The target is ribosomal protein L14E/L6E/L27E from Lachnospiraceae, possibly a single domain of it.

Target sequence: MLEIERGMVVKSLAGHDKTQLYVIISVEGEYVYLADGKCRTMDHLKKKKKKHIQLTSYVDEDIRLGGRIENSSIRKLLKSVAAKQELEIQS

Starting minibinder sequence: DEIDSRLRYRYYVYVVRDGKRQPGAFELIAKDPEEAARIAARRFPDADVEVWLDNRLVEEVPAQ

The predicted pose of the binder on its target:
């Protein structure tokens, strides 16, 4: 099984942000640190337990390989993933 | 567009013997099913394998 790692796009399973999409910025033990590029920027990451997220199949290769991470890039990524998931539900 | 060029996908690979999926899965990250199939073929050259994405079979790669 592939380890949960940076660059993976995830959905929140619990809390006030239930159903919101994030990208994993870092992993520490049982916790992940998440960004959405708007409310949870690179300077204000969201900490969640691994059990409170659901992995999607989507991975951002630039983030996974440790490239520069800008909030605008994260917003574009998550908008694209959300649109693709919407199409999957409707089909 | 530029997001599509950055996107990769988590695929599951299963070894198949005598028409039966073997226990365990190998996971890989690839840009599309064709790349996933090439990686799977290199990893399991002597086995038939199935490549899955989001609970859908996307490639079948025979043993070589």
């Amino acid at each position: 099984m592939l380890e949960i790692e940076r660059g993976m796009v995830v959905k929140s399973l619990a809390g006030h942000d239930k159903t919101q999409l994030y990208v994993i910025i870092s992993v520490e033990g049982e916790y992940v640190y998440l960004a959405d590029g708007k409310c949870r920027t690179m300077d204000h990451l969201k900490k969640k337990k691994k059990k409170h997220i659901q992995l999607t199949s989507y991975v951002d290769e630039d983030i996974r390989l440790g490239g520069r991470i800008e909030n605008s890039s994260i917003r574009k990524l998550l908008k694209s993933v959300a649109a693709k998931q919407e199409l999957e539900i409707q089909s | 567009d530029e997001i599509d060029s950055r996107l990769r996908y988590r695929y599951y690979v299963y070894v198949v013997r005598d028409g039966k999926r073997q226990p365990g899965a190998f996971e890989l990250i690839a840009k599309d099913p064709e790349e996933a199939a090439r990686i799977a073929a290199r990893r399991f050259p002597d086995a038939d394998v199935e490549v899955w994405l989001d609970n859908r079979l996307v490639e079948e790669v025979p043993a070589q």

Every structure and outcome described here was predicted by computation, and none was measured.

The first variant, R6V/R8Y/Y9F, ranked far worse than the starting design, which remained the baseline. Binder R6, on the first helix, had formed salt bridges with target D60 and D62 and hydrogen bonds with E61 and S73. On the first strand, R8 had paired backbone to backbone with target V59, and Y9 had rested against Y58. The variant could not be placed reliably. Removing two positive charges beside an acidic patch was a plausible cause, though no mutation was isolated.

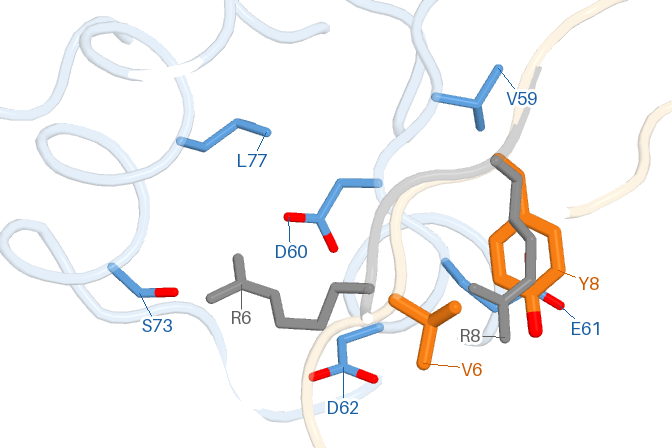
R8Y and R6V laid onto the earlier pose near target V59, D60, E61 and D62, with old side chains gray, new ones orange and target residues blue. These views use one predicted model apiece and draw its polar contacts as dashes; some don't hold up in repeat predictions, and the text doesn't count them.

R10K/E27Y/D54Y also ranked far lower, leaving the baseline unchanged. On the binder's first strand, R10 had lain against target L2, M8, L55 and V59, whereas lysine kept only the backbone hydrogen bond to S57. Y27, on the second strand, traded target M1 and L2 for E3, E5 and M8. Loop residue 54 lost its hydrogen bond to target S57, and binder I29 shifted from L2 to V59. The combined loss of contacts around L2 and S57 may have been responsible.

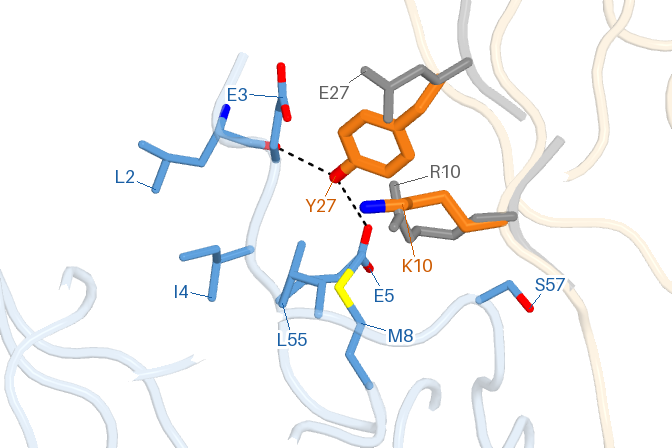
R10K and E27Y with target L2, E3, E5, M8, L55 and S57.

I3V/Y9F/R10L ranked better and became the baseline. In the binder helix, V3 touched the same target residues as isoleucine, K76, L77 and S80, and F9 still met Y58. L10 kept the backbone bond to target S57 and leaned on that residue, but lost arginine's wider reach. Binder I29 gained target V59, while R6 lost its salt bridge to D62. These contacts did not readily explain the improvement, although an uncharged leucine may have suited the largely nonpolar surface near position 10.

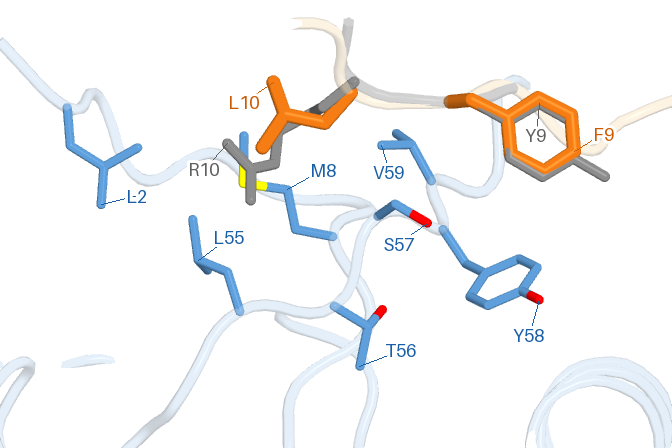
R10L and Y9F beside target L2, M8 and the stretch from L55 to V59.

With R6H/L7E, the design ranked far below the baseline. Binder R6 had supplied a salt bridge to target D60, and L7, on the first strand, had nestled against Y58 and K84. No dependable pose emerged. Histidine is shorter than arginine and mostly neutral, and glutamate put a charge where leucine had covered an aromatic ring, so either could have disrupted the interface.

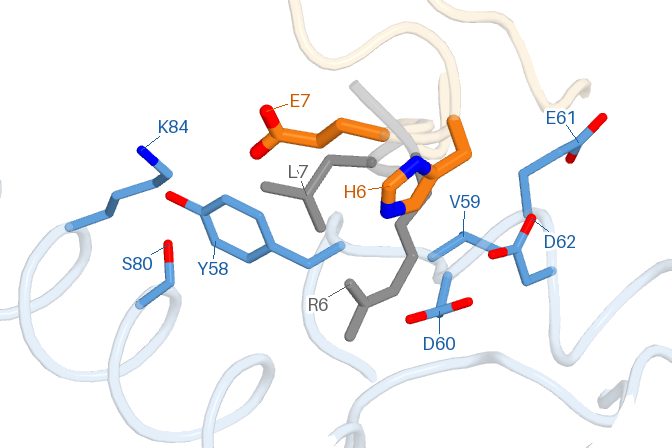
R6H and L7E laid onto the earlier pose, near target Y58, D60, D62 and K84.

Y12L/E27G ranked higher and was carried forward as the new baseline. On the binder's first strand, Y12 had only grazed target L2, while leucine settled against it. On the second strand, E27 had touched L2 and hydrogen-bonded to the backbone of target L2 and E3, contacts that glycine almost entirely gave up. Binder L10 now reached target M8 as well. Better nonpolar packing may have outweighed the lost hydrogen bonds, but the two mutations could not be credited separately.

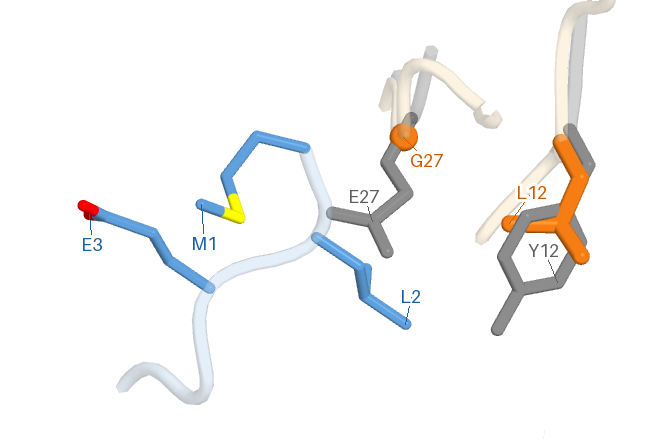
E27G and Y12L beside target M1, L2 and E3.

G24E/F26Y ranked about the same as the baseline and was not kept. Binder G24, in a loop, had made no lasting contact, and glutamate merely brushed target M1. On the second strand, tyrosine met M1 more fully than phenylalanine had. A chain terminus is often mobile, which may be why this extra contact counted for little.

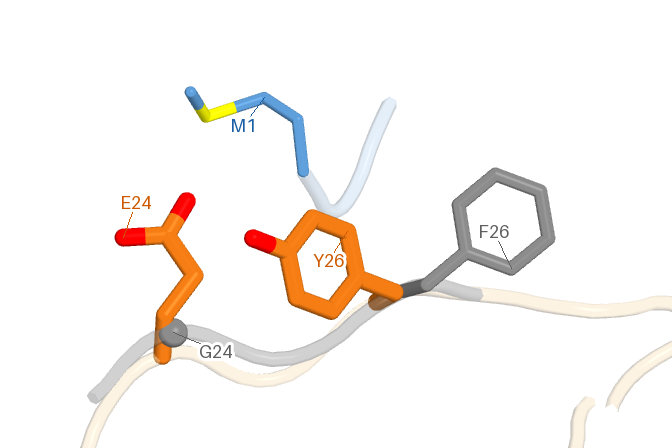
F26Y and G24E near target M1.

The ranking also held level for D4E/S5R/V15I, so the baseline stood. In the binder helix, E4 preserved the salt bridge that aspartate had made with target K84, suggesting that either acid could reach the lysine. Neither helix position 5 nor strand position 15 engaged the target steadily, before or after mutation.

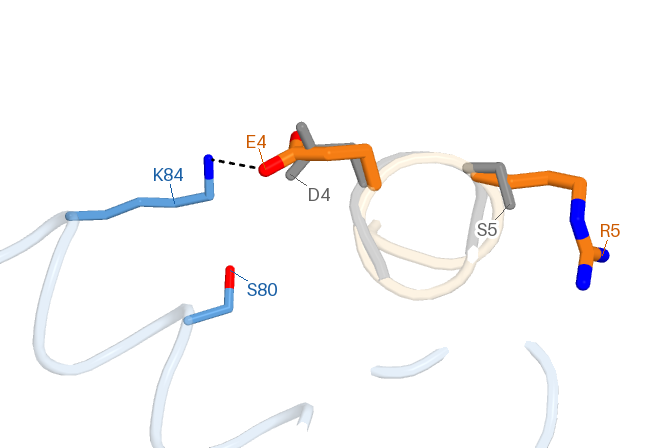
D4E and S5R with target S80 and K84.

Y11F/F26Y/E59R ranked neither higher nor lower and was set aside. Binder Y26 again lay against target M1. Positions 11 and 59, on the binder's first and fourth strands, stayed clear of the target, consistent with even a charge reversal at 59 being tolerated.

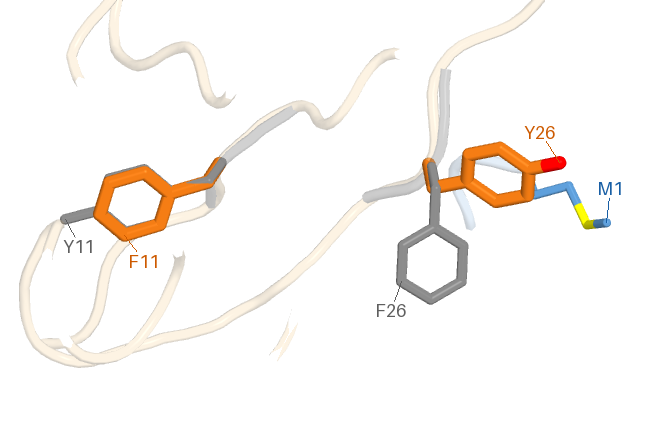
F26Y and Y11F near target M1.

L12W/I29T ranked worse than the baseline, which was retained. Binder W12 still touched target L2, and T29, on the second strand, still touched V59 and R64, so the contact partners did not explain the decline. Tryptophan may have been too bulky beside L2, or the smaller, polar threonine may have covered V59 less well than isoleucine.

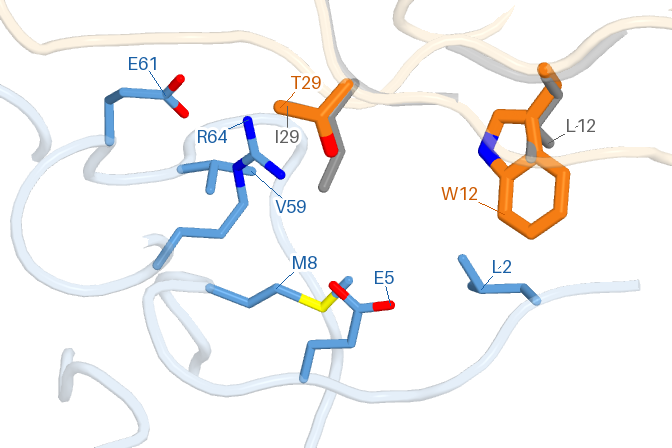
I29T and L12W among target L2, M8, V59 and R64.

D4E/G24E left the ranking essentially unchanged and was not adopted. The salt bridge from binder position 4 to target K84 persisted, and E24 gained a hydrogen bond to the backbone of target M1. An exposed hydrogen bond competes with water, which could account for the lack of benefit.

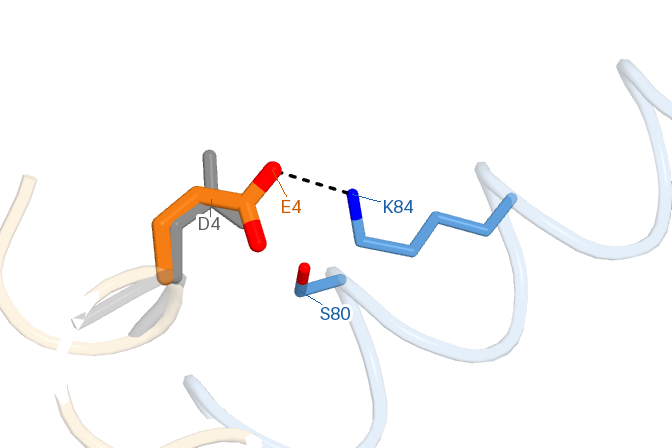
D4E with target S80 and K84.

S5R/F26Y ranked on a par with the baseline, which stayed in place. Binder R5 found no steady partner, and Y26 this time only skimmed target M1, much as phenylalanine had. The closer contact seen with tyrosine earlier was therefore not a consistent feature.

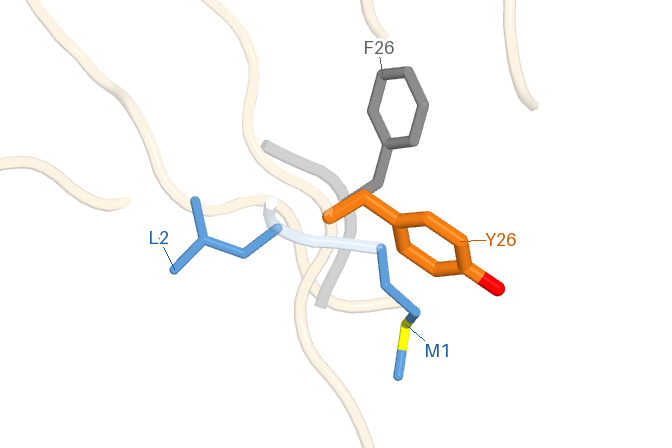
F26Y beside target M1 and L2.

For D4E/S5R, the ranking was again about the same, and the baseline was kept. Binder E4 paired with target K84, and R5 remained unengaged. Binder R8 added a salt bridge to target E61, but that extra charge pair came with no evident advantage.

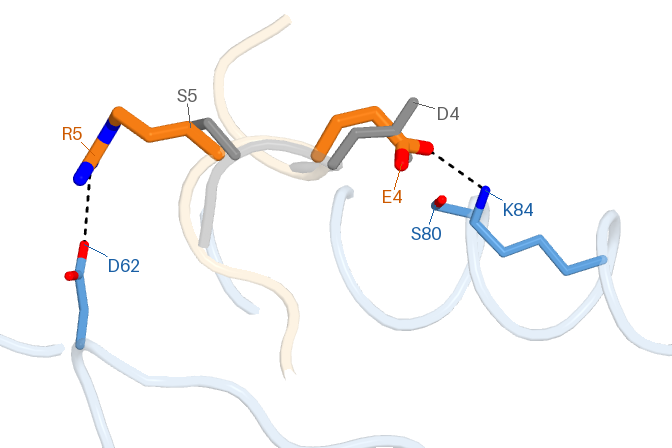
D4E and S5R with target D62, S80 and K84.

R6P/F9A/L10D ranked far worse and was dropped. The binder took a different pose, in which P6 and A9 had no steady contacts and D10 only grazed the target's own R6. Proline lacks both arginine's charge and a backbone NH, alanine removed the ring that had met target Y58, and aspartate put a charge where leucine had touched L2 and M8. Any of these could have undone the original arrangement.

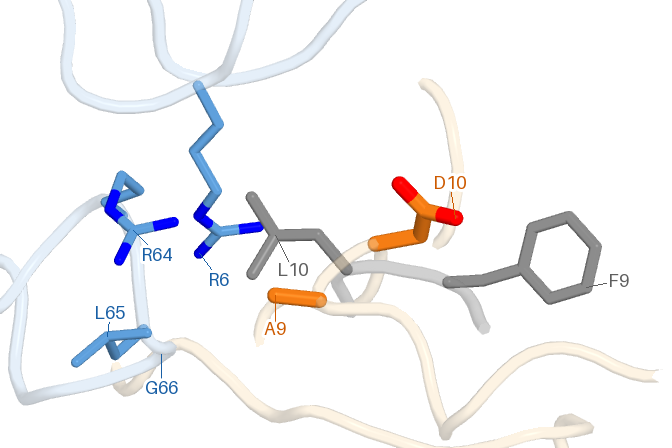
L10D and F9A, with the old binder laid onto the new pose, near target R6, R64, L65 and G66.

V3I/L10R, which restored two starting residues, ranked far lower than the baseline and was not kept. Binder I3 touched the same target residues as valine. R10 held the backbone bond to target S57 but exchanged L2 and M8 for L55, and binder R6 regained its salt bridge to D62. The result showed that V3, L10 or both mattered in this background, and the lost nonpolar contact with L2 and M8 offered one explanation.

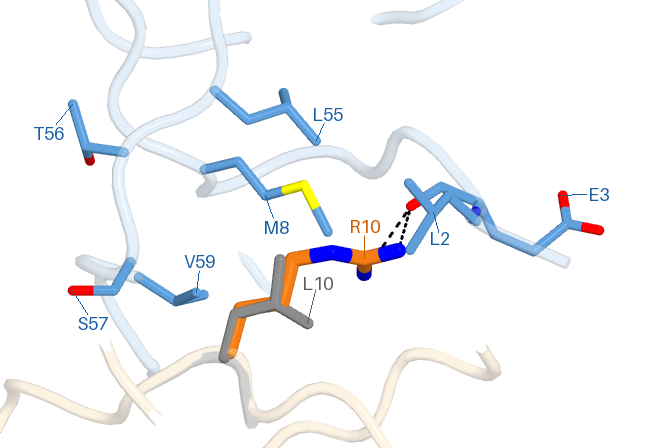
L10R with target L2, M8, L55, S57 and V59.

V3I/R8W/F26I likewise ranked far worse, and the baseline stood. Binder I3 lost contact with target S80, and L7 gained L77. W8 kept the backbone bond to target V59 and the contact with E61, while I26 stayed at the fringe of M1. Such small shifts did not account for so large a drop. The extra bulk at position 3 or the loss of positive charge beside E61 might have contributed.

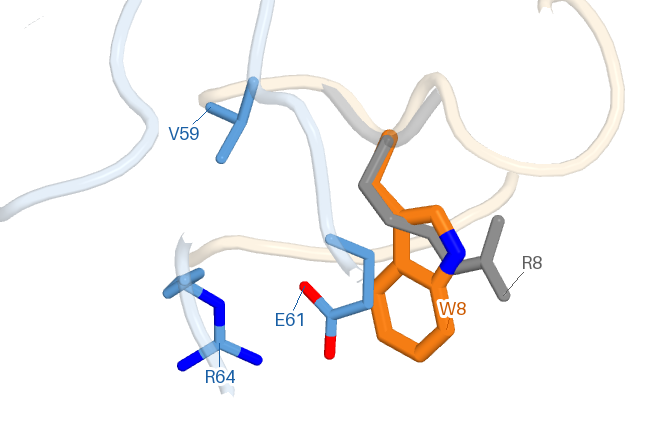
R8W with target V59, E61 and R64.

L7M/R8A/F9V ranked far below the baseline and was discarded. Binder M7 reached further than leucine, adding target L77 and V81 to Y58 and K84, and A8 retained the backbone bond to V59 and the contact with E61. However, V9 lost target Y58 and only brushed S57, and binder D54 lost its hydrogen bond to S57. Removing the aromatic ring and the arginine may have cost more than methionine could add.

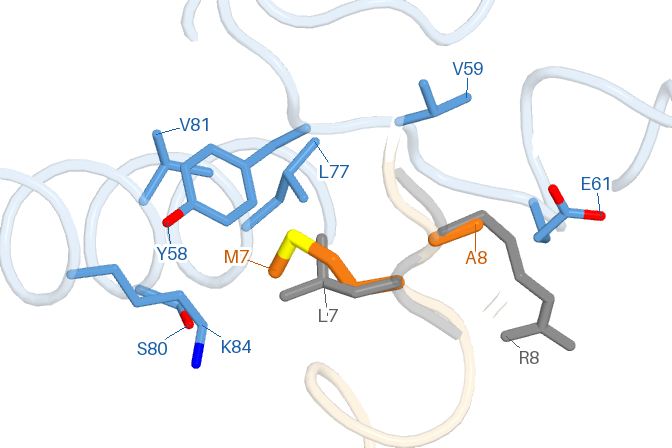
L7M and R8A among target Y58, V59, E61, L77, V81 and K84.

V3L/R6K ranked lower, so the baseline was retained. Binder L3 touched target L77 and S80 but lost K76. K6 kept the backbone bond to target E61 and formed a salt bridge with D62, giving up arginine's links to D60 and S73, while binder R8 gained a salt bridge to E61. Lysine preserved the charge but cannot spread hydrogen bonds as widely as arginine, which may have mattered alongside the altered fit at position 3.

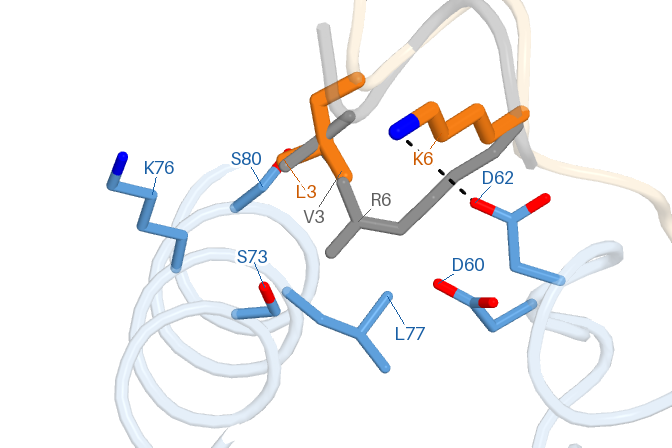
R6K and V3L with target D60, D62, S73, K76, L77 and S80.

The best design overall was the baseline carrying I3V/Y9F/R10L/Y12L/E27G. It ranked better than the starting design, and its interface was predicted with confidence.

Final sequence: DEVDSRLRFLYLVYVVRDGKRQPGAFGLIAKDPEEAARIAARRFPDADVEVWLDNRLVEEVPAQ

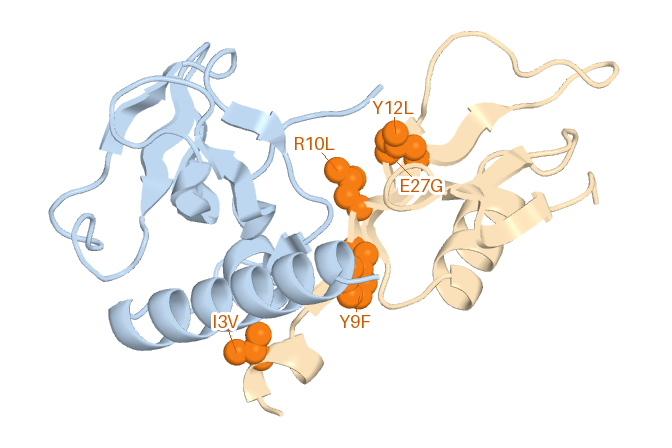
The final complex, with the target pale blue, the binder pale orange and side chains that differ from the start as orange spheres.

The predictions favor a binder that pairs with the target's edge from S57 to E61, through backbone hydrogen bonds from positions 10, 8 and 6. Because mutations always came in groups, the side-chain preferences are inferences. Arginine is favored at 6, against target D60 and D62, and at 8, beside E61, since every variant replacing either ranked lower. Leucine at 7 and an aromatic ring at 9 cover target Y58. Moderately sized nonpolar residues suit the neighboring surface: leucine at 10 and 12 against target L2 and M8, and isoleucine at 29 against V59 and R64, with glycine accepted at 27.

In the binder helix, the predictions favor a compact valine at 3 against target K76, L77 and S80, and either acid at 4 to pair with K84. The final model also has binder E2 paired with target K76, A25 backbone-bonded to M1 and D54 hydrogen-bonded to S57, despite the like charge of nearby E88. The substitutions at binder positions 5, 11, 15 and 59, and the added contacts with target M1 from 24 and 26, offered no predicted gain. The changes to avoid are those seen in lower-ranking variants: losing either arginine, placing a charge at 7 or 10, shrinking the ring at 9, enlarging 3 or 12, and making 29 polar.